# Side chains at the interface of an asparaginase minibinder

A tryptophan in a loop is the most distinctive residue of this site on bacterial asparaginase, the enzyme that hydrolyses asparagine. Much of the remaining surface is helical and mixes nonpolar side chains with charged ones. The binder is a 66-residue minibinder. All structures and binding effects described here are predicted by computer, and none is measured in a laboratory.

Target sequence: MLASVERSGVVEATHDGSVAAVRSNGTLVASDGEVHRQYLARSAAKPFQVKVAQSYGAALAPEQIAIGTASHGGQPIHLAYVKEMLAEVDLDERALRCPPGWPYVPSAKVRLTSVGHRRPKPLFHNCSGKHAAMLRACVAMGWPIETYLSPSHPLQEANREEFERMTGESAGVDAIDGCGIPVFSVSTAGLAKAYARLGSDQDYAQIWQAMHRYGALTSDWGAVPAAISQWADVAAKGGAEGLIGISTRSDLGIAIKSRDGSMRPLGPVVLASLEQLRLIPILTRQYGADRLSEPVWGGGGKVGSVLAEVMLT

Starting binder sequence: LDDSDIYTKEDIAKLKRLFNEKRAAYPEDFEEFKDVDVNDLSLTPLHSAVFQAYARHGKDFFTILE

Co-folded model of the target and the binder:
Amino acid sequence: MLASVERSGVVEATHDGSVAAVRSNGTLVASDGEVHRQYLARSAAKPFQVKVAQSYGAALAPEQIAIGTASHGGQPIHLAYVKEMLAEVDLDERALRCPPGWPYVPSAKVRLTSVGHRRPKPLFHNCSGKHAAMLRACVAMGWPIETYLSPSHPLQEANREEFERMTGESAGVDAIDGCGIPVFSVSTAGLAKAYARLGSDQDYAQIWQAMHRYGALTSDWGAVPAAISQWADVAAKGGAEGLIGISTRSDLGIAIKSRDGSMRPLGPVVLASLEQLRLIPILTRQYGADRLSEPVWGGGGKVGSVLAEVMLT
Amino acid sequence: LDDSDIYTKEDIAKLKRLFNEKRAAYPEDFEEFKDVDVNDLSLTPLHSAVFQAYARHGKDFFTILE
């Protein structure tokens, strides 16, 4: 059990799942729950997809790497970087094949309508940075830019191969991600291994550094990955359905999966996991507690909290 | 890049004011910009610098322009 939800001293709900801490060589250092159970990696695969794009000539600057790894909220800074990434290779937002959508952040949608946007666009999709990175690789390689979503497109074959290489696991049955590209299966242990390698493989140093330094660009403010990258020496990426990967520079990767897909337990569980692994300096513990807590509200006041129940062994 | 369908003129003016304010308050955070006239910055470096200063000092940086 990863977490319990307490309201007025009553356990109202629980979240099951798994945590794995793994070295780059695959050694399981600590765990809780079923760490070999398979699920879809979702956006936690973005660092490896950006690495592939960079390997094929995407030529991303550090902020553009961070935007490429982002599940962004459609804020002006996110959209400006995506437009810049496309314009630098003589493309515009019409090249994006992710679905048209509004930002998932309500205030970002309100802002776009206030400046004159009347309909959803692919640019506003939280994956549009990744898609811009992929398109830049396609331009550099002379690959078709119209079909880059296809599982048989050389970019998507390279994405699958790199993910399998980094996790040490077969990607499993092909599935389609929310942004339209292939998405692959992974275990919590496999994802943790990939994130250990993200932080220890010199070929990933540029990716790791950008994710760490520009962590605020990779998600909304208050999102767990952005929060921990600003006060811990980590690079992190969340994924839909209650998923996070955390990469250290000490040959350790951590992955967390909530079984029910809820994001609610992740902040408290990340804090408890990093504490038990001794990855949080004692002087910053209160700061982490403030950023990663999940209060339970009633009548306009705090009446409980989400409590981490994770015990790494 | 001047992206009027993303940034208003008021946004740009606000970002320039906040950039100068944060550089004055936290000069160590702005070392790479110490000799830069804010009017010479393109929008993405300008907004990113303000964004990072707010992030470092515990402010909600998504509401800077709200």

Each variant is built on and compared with the reference, meaning the best design so far, which at first is the starting binder. Changes carry forward only when a variant becomes the reference.

## The loop beside target W221

If D60→N is engineered into this binder loop, the target is predicted to find the binder an essentially unchanged partner. Aspartate and asparagine both rest against target W221. They are similar in size and shape, so this contact probably has little need of the negative charge.

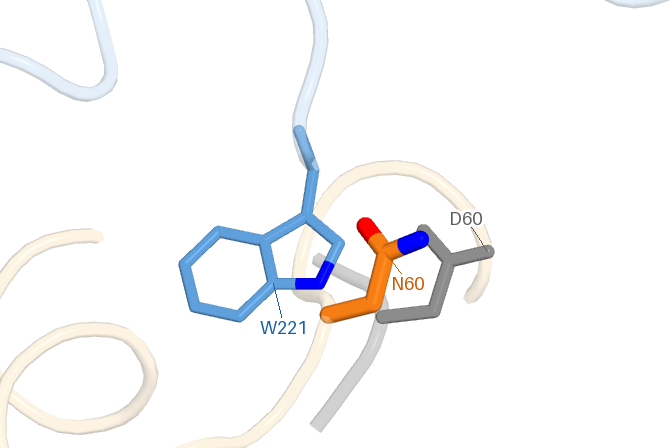
D60→N beside target W221, with the old side chain in gray, the new one in orange and the target in blue. Only one of the repeated predictions is pictured each time, with dashes for its possible hydrogen bonds; the text counts only contacts that most of the models share.

Modelling G58→M against the target places it level with the reference. The loop glycine only grazes target W221 and R291, and methionine forms no lasting contact. A larger nonpolar side chain presumably adds little unless it has somewhere to settle.

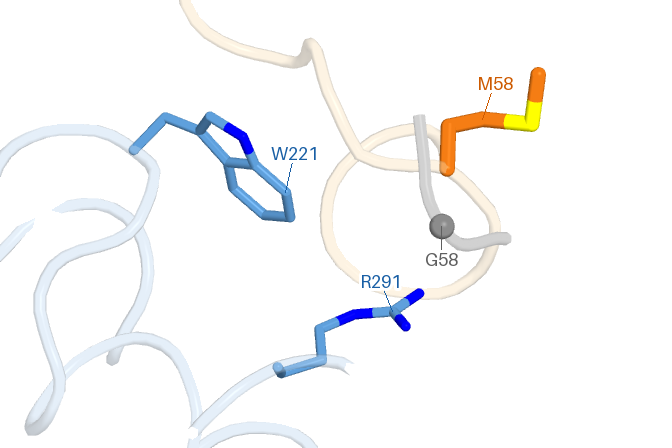
G58→M with target W221 and R291.

## The two ends of the binder

Predicted binding after Y7→H and D11→A deteriorates sharply. In the reference, Y7 in the binder's opening loop lies against target P76, while D11 in helix 1 forms a salt bridge with target R111. The variant cannot be placed reliably on the target, so its contacts are unknown. A smaller ring and a lost charge could both contribute, but their effects cannot be separated here.

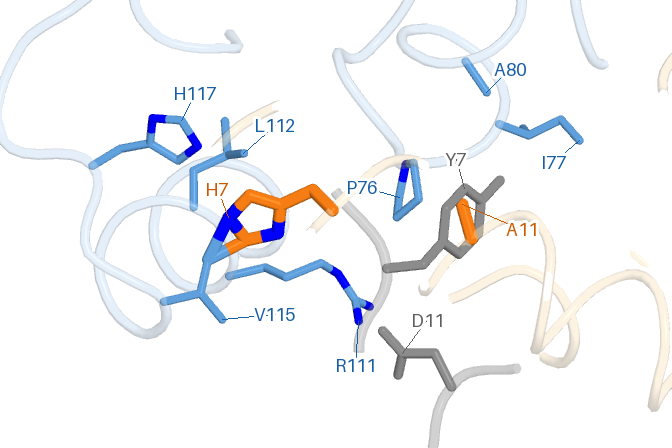
Y7→H and D11→A with target residues including P76, I77, A80 and R111.

With F61→H and F62→G in the closing loop, computed affinity holds. Binder F61 originally contacts target A216 and W221, and F62 contacts target Q75, D220 and W221. Histidine keeps no stable contact, and glycine only brushes A216 and W221. The binder also shifts, giving up some packing elsewhere while its Q52 gains a hydrogen bond to target E63. The two phenylalanines appear replaceable, perhaps because the new position compensates.

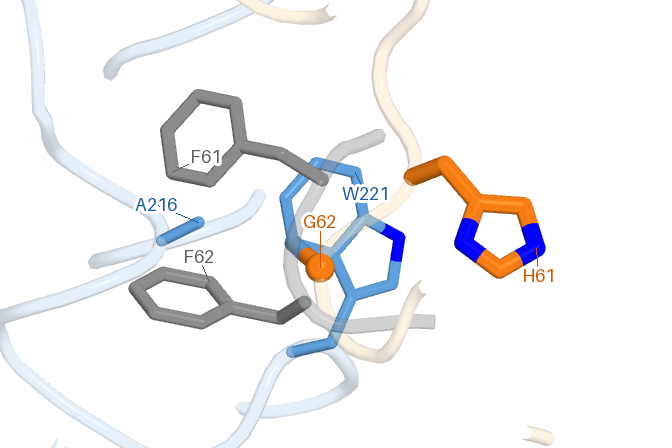
F61→H and F62→G near target A216 and W221, with the old binder laid onto the new pose.

If I6→Y and Q52→N are introduced together, the binder is expected to be a looser partner. Binder I6 fits against target P76, L79 and K83, with a backbone hydrogen bond to R111. Binder Q52, in helix 2, lightly touches target R213, Y214, A216 and L217. No dependable pose emerges for the variant. Tyrosine may be too bulky for the isoleucine's place, though the shorter amide could also be responsible.

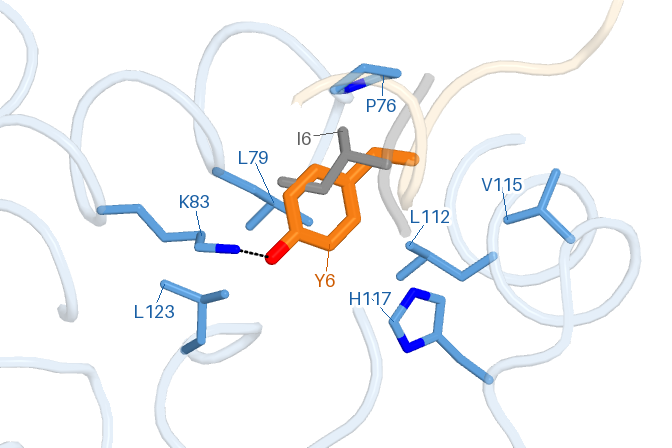
I6→Y among target residues including P76, L79, K83 and L112.

## Charges around the interface

Modelling P45→K places it above the reference, and this variant becomes the new reference. Neither side chain at this helix 2 position holds a steady contact with the target, so direct contacts do not explain the gain. Next door, binder T44 gains packing against target E84, while binder R56 approaches the like charge of target R213. Proline restricts the backbone and lacks an amide hydrogen, so replacing it may let the helix sit more comfortably.

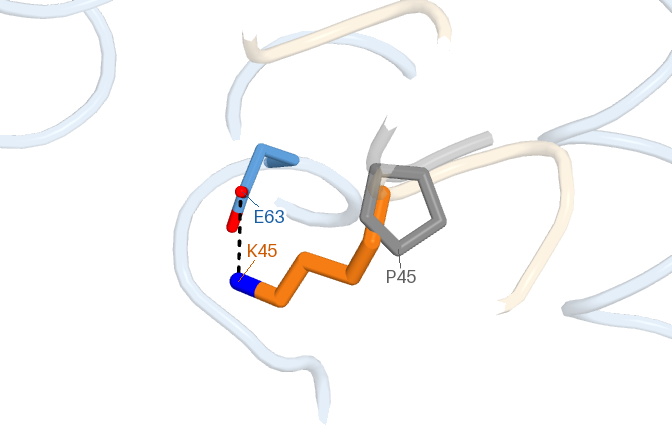
P45→K with target E63.

Predicted binding after E32→K deteriorates. This loop glutamate forms a salt bridge with target R213 in the starting design, though it only skims that arginine in the current reference. Lysine finds no stable partner. Reversing the charge plausibly turns a loose attraction into repulsion, since charges interact even without touching.

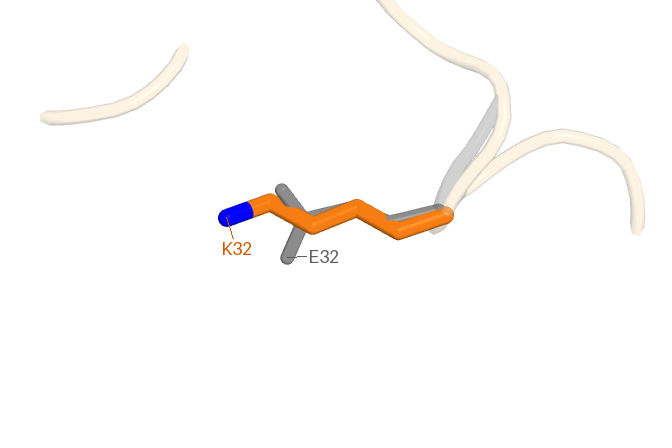
E32→K, with the old binder laid onto the new pose and no target residue near enough to draw.

## The target helix from P76 to E84

As a result of H47→F in helix 2, computed affinity decreases. Histidine rests on target I77, whereas phenylalanine reaches P76, I77 and A80. The binder's closing loop also adjusts: F62 gains target I77 and E66 hydrogen-bonds to target S107, but F61 loses target A216. The broader contacts do not account for the decline, and touching more residues need not mean fitting better.

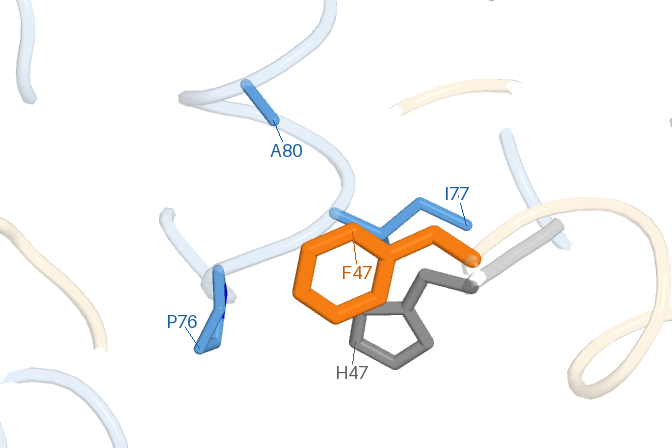
H47→F against target P76, I77 and A80.

If H47→N and F62→K are built in, the target is predicted to hold the binder more loosely. Asparagine still touches target I77. Lysine keeps the phenylalanine's contact with target W221 but loses Q75, and binder T44 slips off target E84. Because F62 is dispensable in an earlier pair, suspicion falls on the loss of the histidine ring, although lysine could carry its own penalty.

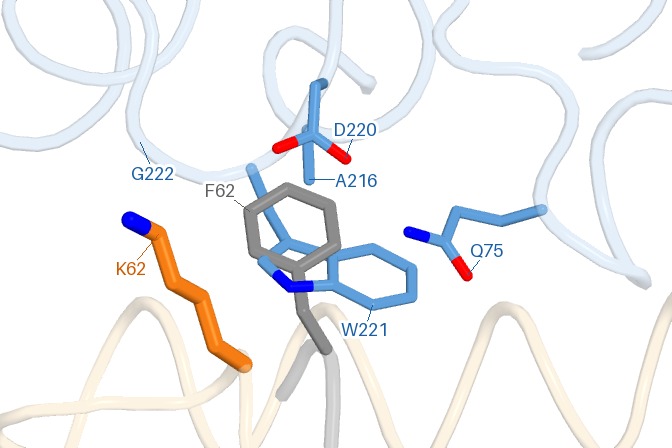
F62→K with target residues including Q75, D220 and W221.

Modelling I6→D with D11→E places the pair below the reference. Glutamate preserves the salt bridge to target R111. Aspartate at position 6 gains one to target K83 and touches A80, but leaves P76 and L79. Binder D5 also loses its backbone hydrogen bond to target H117, and binder Y7 and T44 lose some packing. Lost nonpolar contact is a likely cost, though this pair alone cannot establish it.

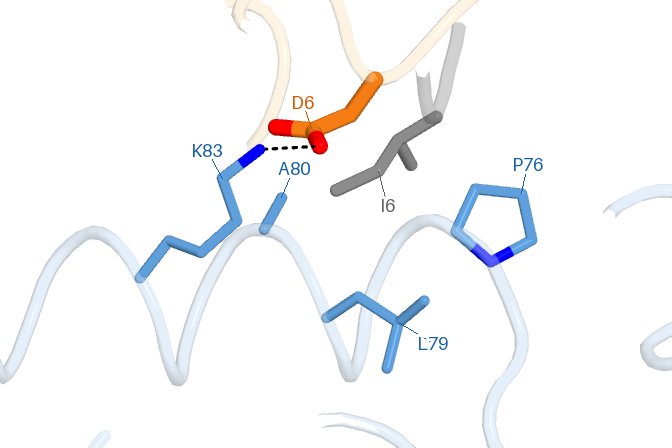
I6→D with target P76, L79, A80 and K83.

## The face of binder helix 2

Predicted binding after Q52→N alone deteriorates. Both amides lie against target Y214, and the only contact lost is between binder L65 and target P76. Asparagine is shorter by one methylene group and may meet the tyrosine less well, but the contacts give no clear explanation. This result also means the earlier decline with I6→Y cannot be assigned to that change alone.

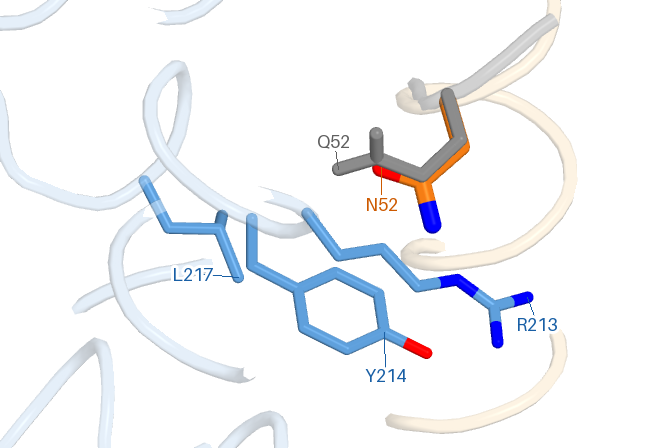
Q52→N beside target R213, Y214 and L217.

As a result of T44→M, computed affinity decreases steeply. Threonine sits against target A80, Y81 and E84 and hydrogen-bonds to E84. Methionine touches the same residues but has no hydroxyl to make that bond. Binder Y7, S48 and F51 also lose their respective contacts with target A80, Y81 and I77. The longer side chain probably both removes a polar anchor and pries apart closely fitted surfaces.

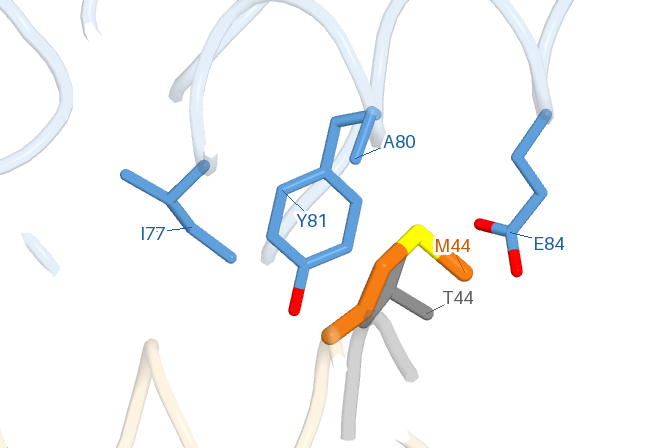
T44→M with target I77, A80, Y81 and E84.

If D11→L and F51→Y are combined, the binder is expected to be a weaker partner. Leucine trades the salt bridge with target R111 for contact with P76. Tyrosine hydrogen-bonds to the backbone of target A216 and still touches that residue, but gives up phenylalanine's packing on I77 and L217. Binder Y7, F61 and L65 lose contacts too. Either the missing charge or the reduced nonpolar contact could explain the result.

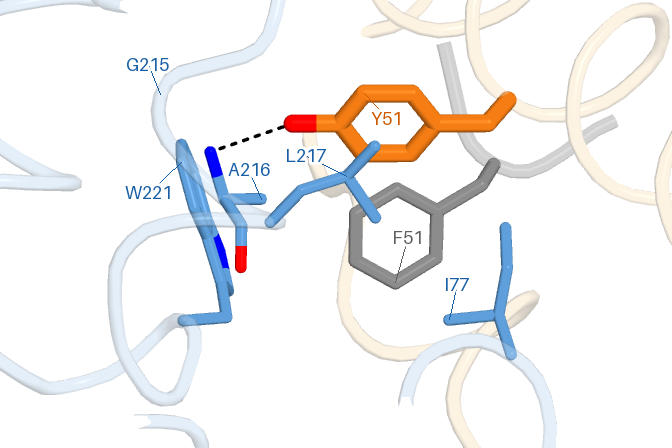
F51→Y with target residues including I77, A216 and L217.

Modelling H47→V with S48→F places the variant far below the reference. Valine retains contact with target I77. Serine touches only target Y81, whereas phenylalanine extends to E63 and Y214 as well. Elsewhere, binder Y7 exchanges packing on target A80 for a hydrogen bond to the I77 backbone, and binder F61 and L65 lose target A216 and P76. The large ring may crowd the interface, and beta-branched valine may suit the helix poorly, but neither change is tested alone.

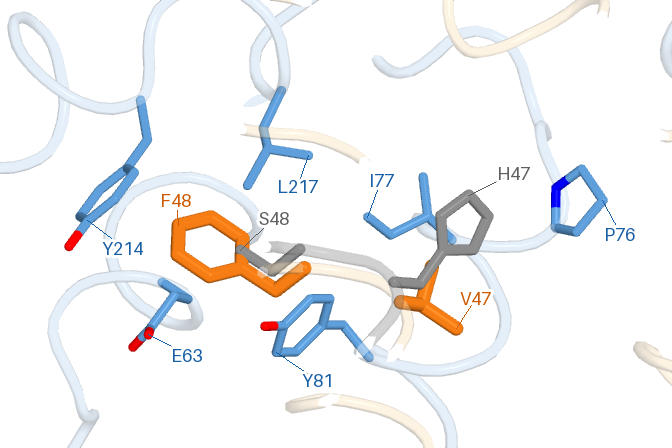
H47→V and S48→F with target residues including E63, I77, Y81 and Y214.

## The opening loop and target K83

Predicted binding after I6→D alone deteriorates. Aspartate forms a salt bridge with target K83 and a hydrogen bond with H117, but isoleucine's packing on P76, L79 and K83 disappears. So does the backbone hydrogen bond from binder D5 to target H117. Both variants carrying this change suggest that new polar bonds do not repay the loss of nonpolar contact and the cost of stripping water from a carboxylate.

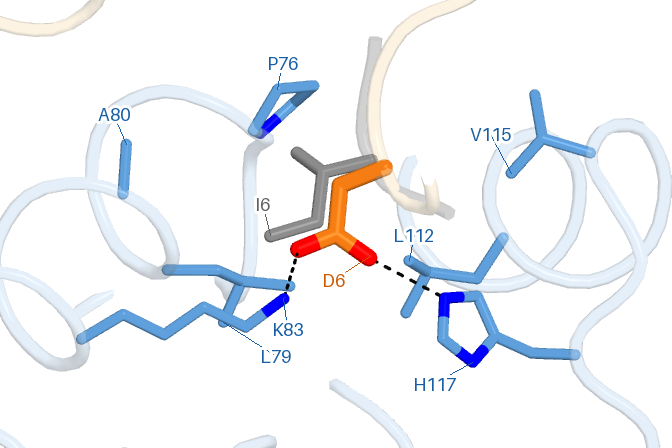
I6→D with target residues including P76, L79, K83 and H117.

As a result of D3→F, computed affinity increases greatly, and this variant, which retains K45, becomes the reference. Although D3 pairs with target K83 in the starting design, it has no persistent contact once P45→K is in place. Phenylalanine settles against target A80 and K83, binder L1 gains target A87, and binder R56 is no longer close to target R213. The alanine methyl group and the hydrocarbon stem of lysine probably offer the ring a useful nonpolar surface.

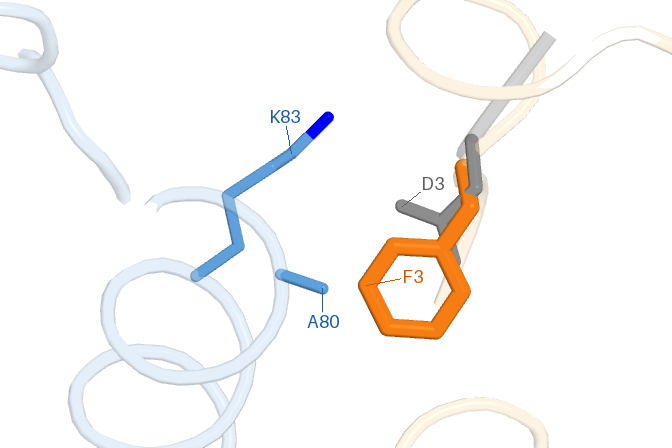
D3→F against target A80 and K83.

## Around target A216 and L217

If F51→H and F61→P are engineered in, the target is predicted to find the binder a tighter partner, and both changes are kept. Histidine retains packing on target I77 and L217 and replaces packing on A216 with a hydrogen bond to its backbone. The earlier tyrosine makes such a bond too, but without keeping I77 and L217.

Proline stays against target W221, gives up A216 and may stiffen the loop. Binder A55 gains contact with W221 as F62 loses it, and binder S48 loses a hydrogen bond to target Y81. Histidine's combination of packing and polarity is a plausible explanation, but the gain belongs to the pair.

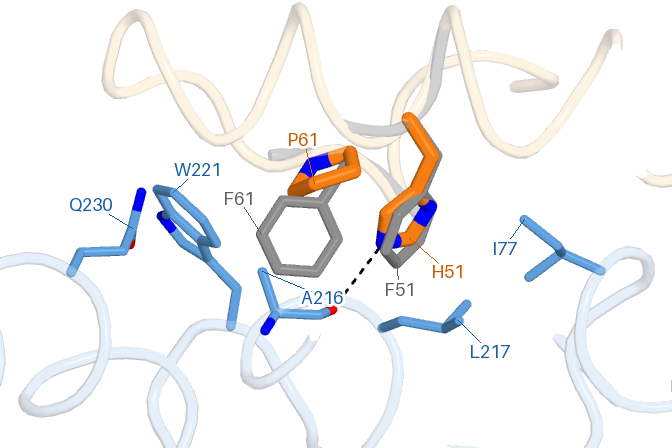
F51→H and F61→P with target I77, A216, L217, W221 and Q230.

## The interface as a whole

The best design carries D3→F, P45→K, F51→H and F61→P, and is predicted to bind far better than the start. Its interface is modelled with confidence and includes a salt bridge from binder K45 to target E63, which is not evident when that lysine first appears.

Final binder sequence: LDFSDIYTKEDIAKLKRLFNEKRAAYPEDFEEFKDVDVNDLSLTKLHSAVHQAYARHGKDPFTILE

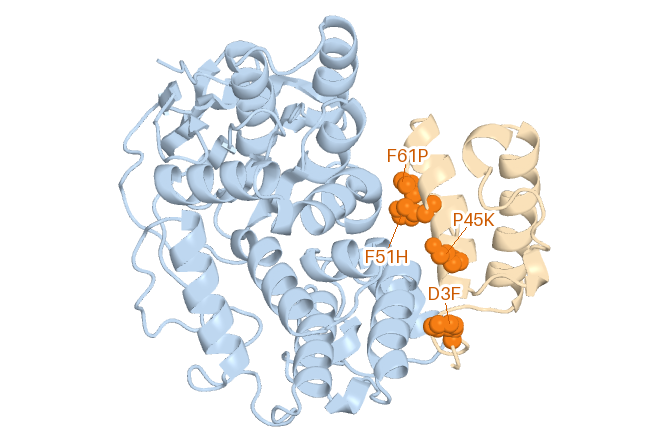
The final complex, with the target in pale blue, the binder in pale orange and the side chains that differ from the start as orange spheres.

The predictions favor nonpolar cover for target P76, L79, A80 and the stem of K83, supplied by binder F3, I6 and probably Y7. Along helix 2, they favor a small hydrogen-bonding threonine at 44 facing target E84, lysine over proline at 45, histidine at 47 against target I77, and glutamine at 52 against target Y214. An acidic residue at 32 suits target R213.

On the less certain evidence of paired changes, they also favor an acid at 11 facing target R111, a small residue at 48, and histidine at 51 together with proline at 61. The binder loop beside target W221 is comparatively tolerant. The choices to avoid are aspartate at 6, lysine at 32, methionine at 44, phenylalanine at 47, a shortened amide at 52 and, probably, bulk at 48.